# Side-chain swaps in a minibinder against archaeal translation initiation factor 1A

The target was archaeal translation initiation factor 1A.

Target sequence: MGKRQIKNESALKKIKLPETQEEMFGRVIKMMGGENVMVKCSDNIARRGRIRGKLKRRVWIRDNDVVIIAPWEFGKEQRGDILWRYTLPQVDWLKQNKYIPLDF

Starting binder: QEEKELEKIYKKLKKAFKKIRKLKLPEAYYKFNVEYRRAKRAGPNKLKELKKVYKKMKKYLKKVLSQ

Predicted structure:
Amino acid sequence: MGKRQIKNESALKKIKLPETQEEMFGRVIKMMGGENVMVKCSDNIARRGRIRGKLKRRVWIRDNDVVIIAPWEFGKEQRGDILWRYTLPQVDWLKQNKYIPLDF
Amino acid sequence: QEEKELEKIYKKLKKAFKKIRKLKLPEAYYKFNVEYRRAKRAGPNKLKELKKVYKKMKKYLKKVLSQ
Repeated sequence: MGKRQIKNESALKKIKLPETQEEMFGRVIKMMGGENVMVKCSDNIARRGRIRGKLKRRVWIRDNDVVIIAPWEFGKEQRGDILWRYTLPQVDWLKQNKYIPLDF
Repeated sequence: QEEKELEKIYKKLKKAFKKIRKLKLPEAYYKFNVEYRRAKRAGPNKLKELKKVYKKMKKYLKKVLSQ
């Protein structure tokens, strides 16, 4: 019952989720160099995702990572901003809790 | 005129998604969000397809809340 259990619950409770219906899950299918990746989004559209500088400094994004992407507006919806990258345990948690399908 | 109807349906959809999220129904949220994104890309049929998604969400919510 010590701190280890409480800390693990708090970490899981802080997992970032899409905050609006305009944000969605996606899977990185190709590194495009620079600040860009190609993402197959949950709506089956491949989009060019831009990695924000703040996120780029914190995490390393690779092929097959699951991310949150926000598509751009006004005819630029084949591009988007990468808002978050999940670790493998976090992806498992998302699947177990039905935020994404098991075959995502 | 159609633009005003689009604004109305977007607001209705936003409220429906918020309600599903409050009820902690993540599987339904995901499925409806996929349909929502597809409807947004329906070109000339966008308004019709968005209305279809909303109707499905309302039926789902009515069913869930009656249990």

All structures and binding effects described here were predicted by computation rather than measured.

## 1. K14P/F17Y/P26E

In the binder's first helix, K14 grazed target Q21 and F17 rested against it; in the second, P26 lay against target K98 and Y99. With K14P/F17Y/P26E, binding was expected to fall sharply relative to the starting design, which remained the running best. The variant could not be placed reliably on the target. Proline may have disrupted the first helix, although no swap was isolated.

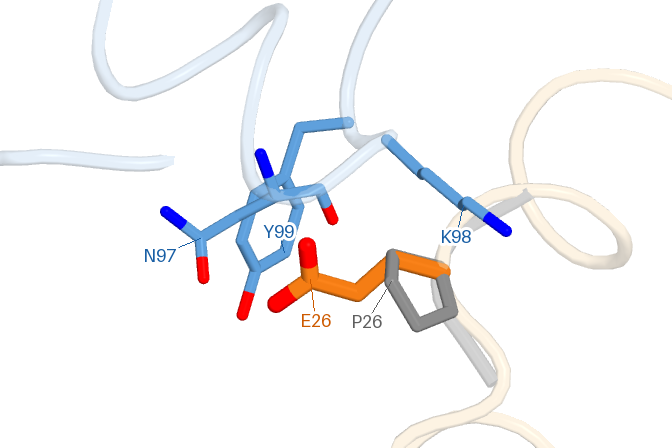
P26E, overlaid on the earlier pose near target N97, K98 and Y99, with the old side chain gray, the new orange and target residues blue. Here and below, any dashes link polar atoms that lie close in one sampled model; the text counts only contacts that most of the models share.

## 2. E27D

Binder E27, in the second helix, met target K98 through packing, a salt bridge and a hydrogen bond between backbones. Against the running best, E27D was predicted to be far weaker and was dropped. Its docking was uncertain. Aspartate keeps the charge on a shorter chain, so the size of the loss may have reflected a fragile starting interface.

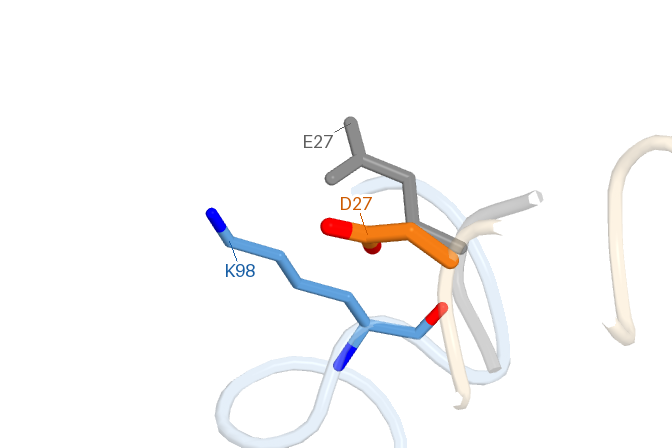
E27D beside target K98.

## 3. E27Y/Y30V/R41N

Along the binder's second helix, E27 paired with target K98, and Y30 nestled among target F25, S42, I100, P101 and F104. Binder R41 formed a salt bridge and a backbone hydrogen bond with target D43 and touched I45. Introducing E27Y/Y30V/R41N greatly decreased predicted affinity, and the swaps were discarded. No dependable complex emerged; lost charge pairs and lost aromatic bulk were both plausible causes.

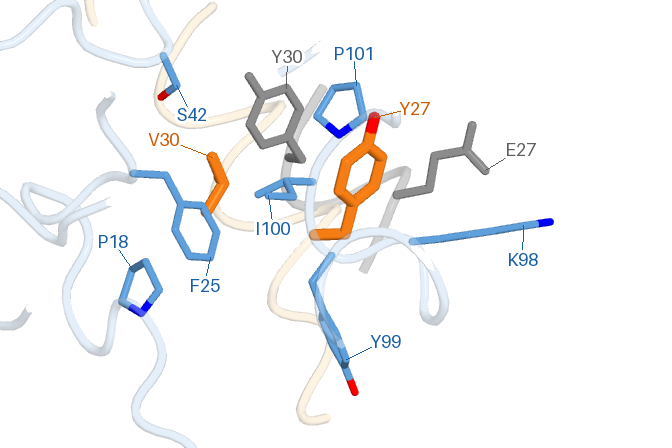
Y30V and E27Y with target F25, S42, K98, I100 and P101.

## 4. N33L

Binder N33, midway along the second helix, hydrogen-bonded to the backbone of target Q21. Once N33L was considered, binding was expected to drop far below the running best, which stood. The binding mode was unresolved. Leucine is similar in size but cannot hydrogen-bond through its side chain, which probably left the target backbone without a partner.

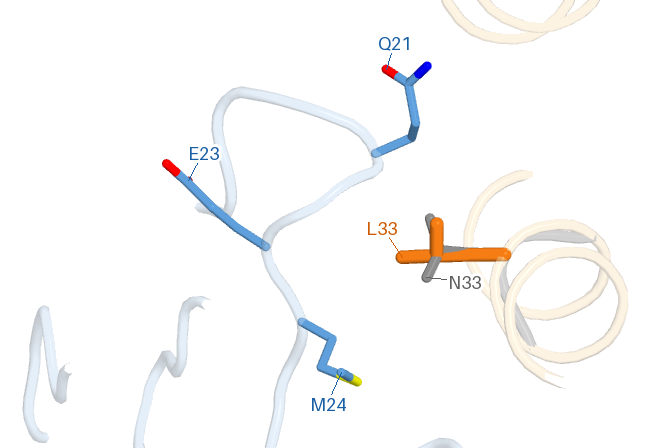
N33L, overlaid on the earlier pose near target Q21, E23 and M24.

## 5. E27N/Y30M/R41T

This step again replaced the binder's salt bridges to target K98 and D43, along with the ring lying against F25 and I100. Compared with the running best, E27N/Y30M/R41T was modelled as weaker and was not kept. Its position on the target was doubtful. Methionine is hydrophobic but lacks a flat face, though the neutralized charges could equally have been responsible.

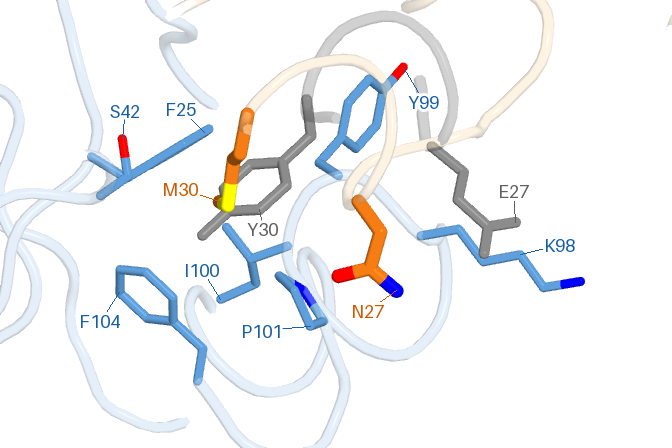
Y30M and E27N with target F25, K98, I100, P101 and F104.

## 6. P26M

Binder P26 sat at the start of the second helix, against target K98 and Y99. Introducing P26M cut predicted affinity steeply, so proline stayed. No trustworthy arrangement was found. Proline suits the first turn of a helix, and its rigid ring may have held a shape that flexible side chains could not.

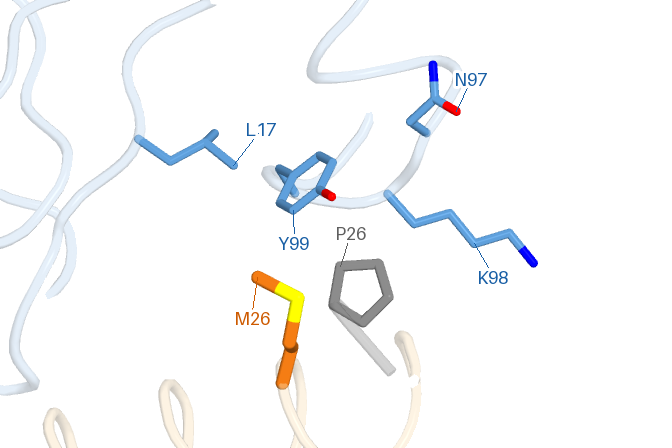
P26M, overlaid on the earlier pose near target L17, N97, K98 and Y99.

## 7. R21K

From the binder's first helix, R21 donated a hydrogen bond to the backbone of target P18. With R21K, binding was expected to decrease greatly relative to the running best, and arginine was retained. The complex was poorly defined. Since lysine is also positive, arginine's reach and broad hydrogen-bonding group probably mattered beyond its charge.

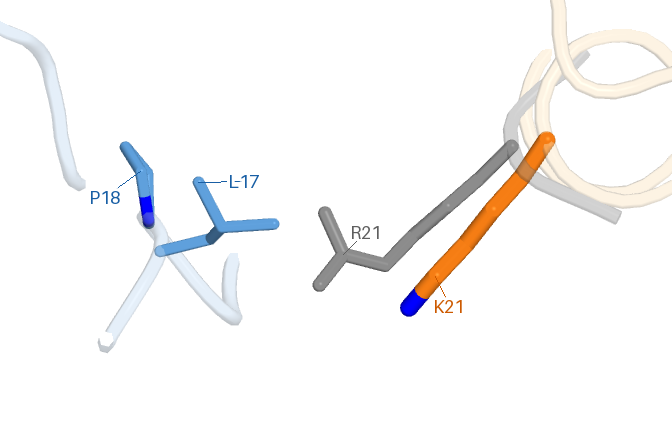
R21K beside target L17 and P18.

## 8. F17Y/R21E/Y36A

Binder F17 and Y36 both touched target Q21, Y36 also lay against and hydrogen-bonded to target E22, and binder R21 held the P18 backbone. Against the running best, F17Y/R21E/Y36A was predicted to be much weaker and was set aside. It had no settled placement. Glutamate cannot donate arginine's hydrogen bond and alanine removes a whole ring, so several contacts with one target loop were probably weakened together.

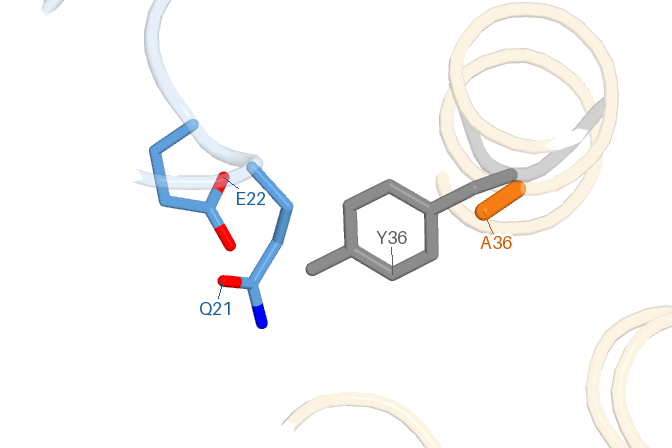
Y36A, overlaid on the earlier pose near target Q21 and E22.

## 9. Y30V/R37L/K40A

Binder Y30 covered the hydrophobic patch around target F25, while binder R37 and K40, farther along the second helix, formed salt bridges with target E22. Introducing Y30V/R37L/K40A markedly lowered computed affinity, leaving the running best in place. The docking was unreliable. Reduced coverage of the patch and the loss of partners for E22 could each have contributed.

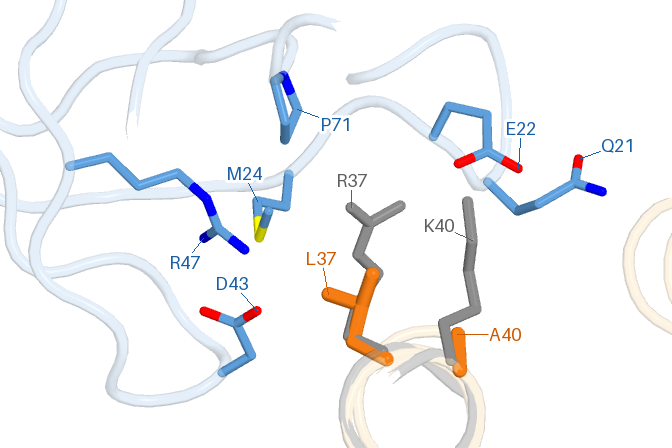
R37L and K40A, overlaid on the earlier pose near target E22, M24, D43 and R47.

## 10. R37V

Besides pairing with target E22, binder R37 leaned on target M24 and D43, close to the like-charged R47. Once R37V was considered, binding was expected to decrease relative to the running best, and valine was rejected. Its contacts could not be assigned with confidence. Short, branched and unfavorable in helices, valine probably filled this site poorly.

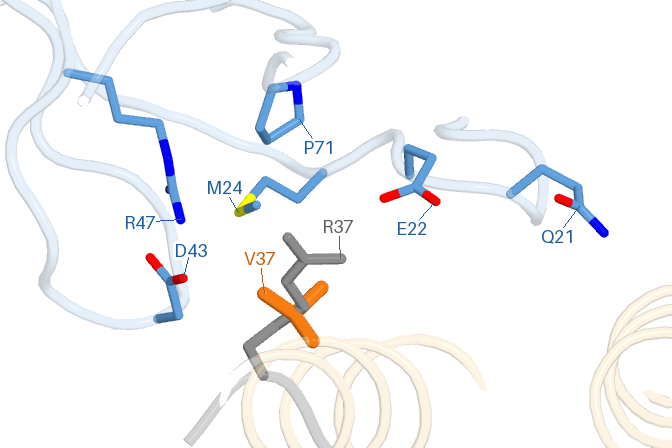
R37V with target E22, M24, D43 and R47.

## 11. E7R

Binder E7, early in the first helix, had no lasting contact with the target. E7R was predicted to be far stronger than the running best and replaced it.

R7 made no lasting contact either. Elsewhere, binder R21 and Y29 gained hydrogen bonds to the backbones of target E19 and Q21, respectively, while binder E27 lost its backbone bond to K98. Local contacts did not explain the gain; the charge reversal may have acted through the binder's fold or through distant attraction to acidic target residues.

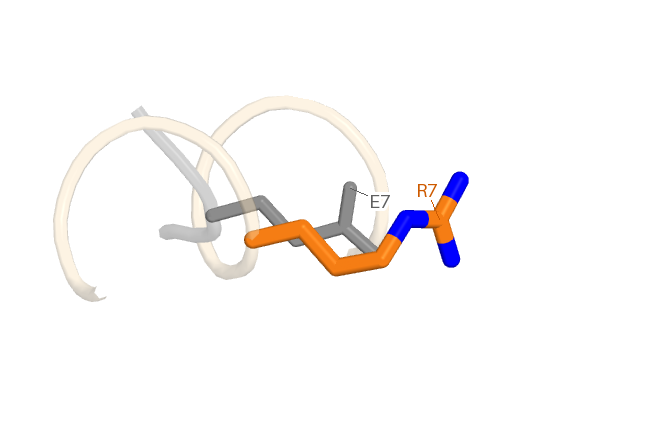
E7R, with no target residue near enough to draw.

## 12. Y29W

Binder Y29, in the second helix, now hydrogen-bonded to the backbone of target Q21. Introducing Y29W increased predicted affinity, and the variant became the running best.

W29 spread across target P18, T20 and Q21. Binder R21 gave up its bond to target E19 but settled against L17, while binder V34 and R37 picked up packing with target S42 and P71, respectively. Covering the loop with a larger ring apparently outweighed tyrosine's hydrogen bond.

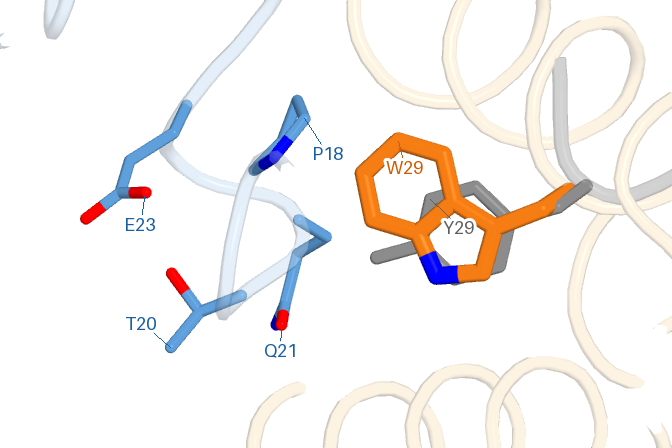
Y29W with target P18, T20, Q21 and E23.

## 13. R37H/R38N/K56R

Binder R37 paired with target E22 and touched M24, D43 and P71, still near the positive R47. Neither its neighbor R38 nor K56, in the third helix, engaged the target steadily. With R37H/R38N/K56R, binding was expected to increase relative to the running best, and all three swaps were carried forward.

H37 hydrogen-bonded to the target Q21 backbone and lay against E22, M24 and D43. N38 brushed target D43, and R56 stayed clear. Binder N33 added a bond to the target E23 backbone, while binder K40 lost a salt bridge to target E77. Relief of repulsion from R47 may have helped, but no single swap could be credited.

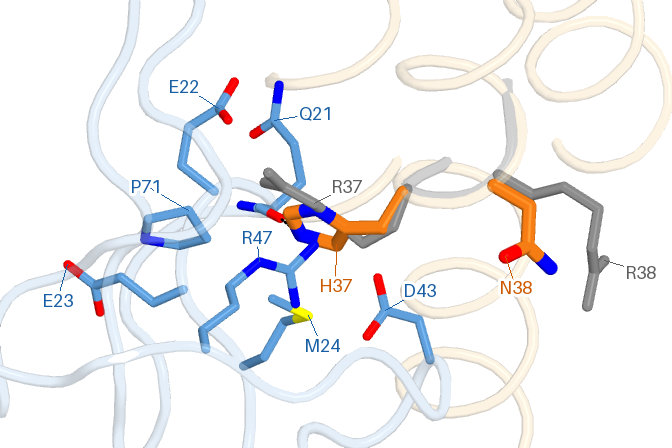
R37H and R38N with target Q21, E22, M24, D43 and R47.

## 14. N33H

Binder N33 now bridged the backbones of target Q21 and E23. Against the running best, N33H was computed to be weaker, so asparagine stayed.

H33 kept both hydrogen bonds and added packing with target Q21 and M24. However, binder W29 lost touch with target T20 and Q21, and binder V34 with S42. The bulkier ring probably displaced its neighbors, suggesting that this site needed a small polar side chain.

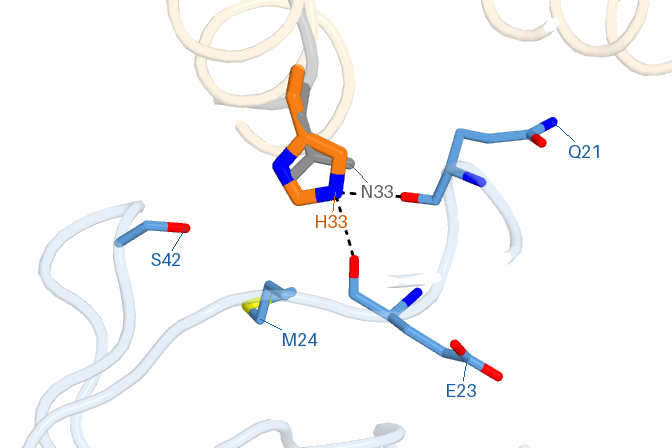
N33H with target Q21, E23, M24 and S42.

## 15. H37F

Binder H37 bonded to the target Q21 backbone and rested on E22, M24 and D43. Introducing H37F left predicted affinity essentially unchanged, and histidine was kept. F37 lost the hydrogen bond but added packing against target Q21 and P71. The extra surface apparently compensated, implying that either flat ring suited the site.

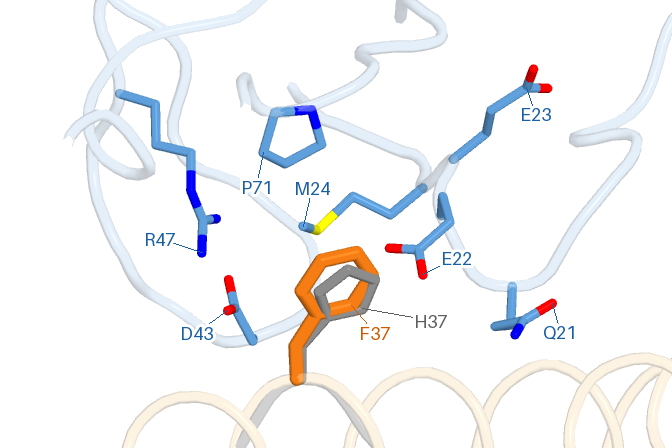
H37F with target Q21, E22, M24, D43 and P71.

## 16. E27D

In the running best, binder E27 merely lay against target K98. Once E27D was considered here, binding was expected to stay about level, and the swap was not adopted. D27 kept the packing and restored the backbone hydrogen bond to K98. The contrast with step 2 suggested that the improved interface depended less on this position.

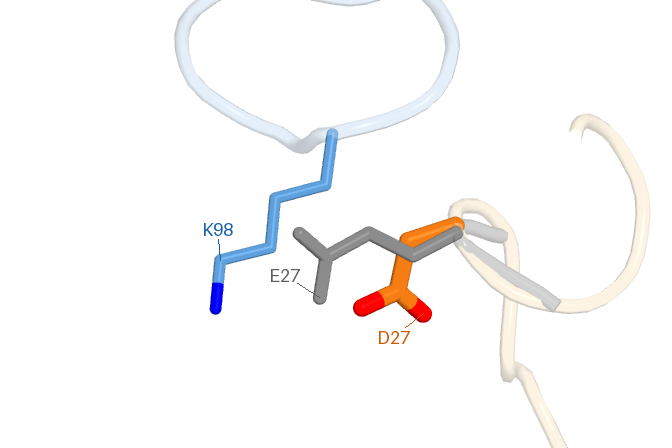
E27D next to target K98.

## 17. E27N/Y36E/R41N

Binder E27 touched target K98, Y36 lay on target Q21 and E22 while hydrogen-bonding to the latter, and R41 paired with target D43 beside I45. Compared with the running best, E27N/Y36E/R41N was predicted to be far weaker and was abandoned. No convincing complex formed in the model. An acid facing E22 and the removal of D43's partner were likely liabilities, though neither was tested alone.

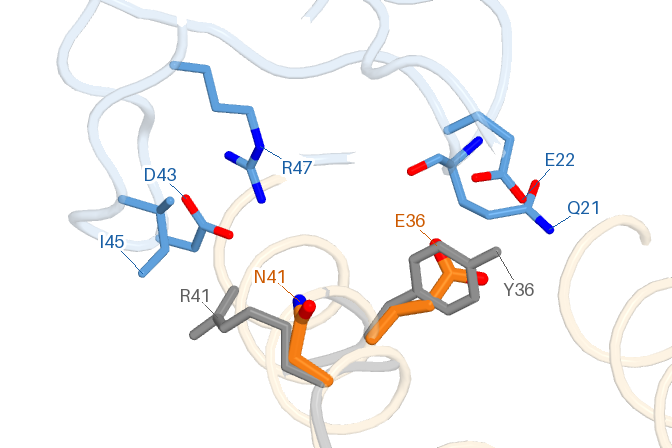
R41N and Y36E, overlaid on the earlier pose near target Q21, E22, D43, I45 and R47.

## 18. K40Y

Binder K40 formed a salt bridge with target E22. Introducing K40Y left computed affinity about the same, and lysine was retained. Y40 only skimmed target E77, but binder Y10 now lay against target Q21 and E22 and hydrogen-bonded to E22, perhaps offsetting the lost salt bridge.

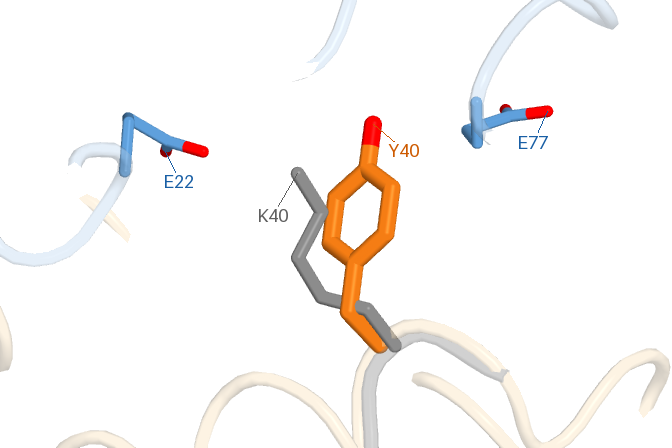
K40Y with target E22 and E77.

## What the predictions favored

The best design came from step 13 and carried E7R/Y29W/R37H/R38N/K56R. It was predicted to bind far more strongly than the starting design, through a confidently modelled interface.

Final binder: QEEKELRKIYKKLKKAFKKIRKLKLPEAWYKFNVEYHNAKRAGPNKLKELKKVYKRMKKYLKKVLSQ

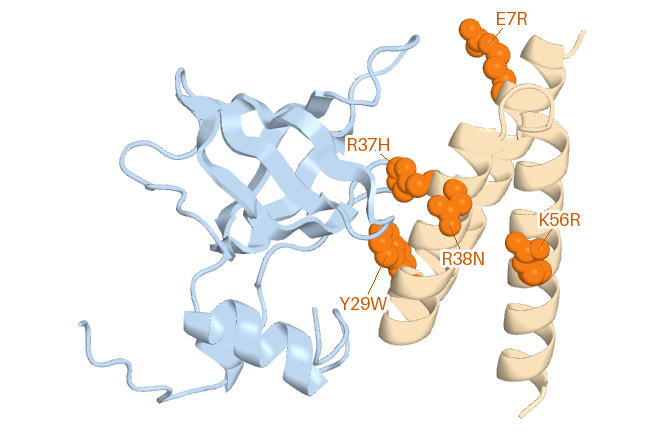
The final complex, with the target pale blue, the binder pale orange and side chains changed from the start as orange spheres.

The predictions favored a binder whose second helix followed the target from L17 to M24, offering rings for packing and hydrogen bonds to the backbone. On the binder, this meant tryptophan at 29, a small polar asparagine at 33 and histidine or phenylalanine at 37, supported by arginine at 21. Proline was preferred at 26, against target K98 and Y99. Arginine at 7 gave the largest predicted gain of any step without steadily touching the target.

Binder F17 and Y36 at target Q21, Y30 on the patch around F25, and R41 at D43 also carried the interface, although they were only ever changed alongside other residues. In the improved design, position 27 tolerated either acid and position 40 accepted tyrosine. The predictions argued against lysine at 21, methionine at 26, leucine or histidine at 33, valine at 37, and combinations that removed aromatic packing and salt bridges together.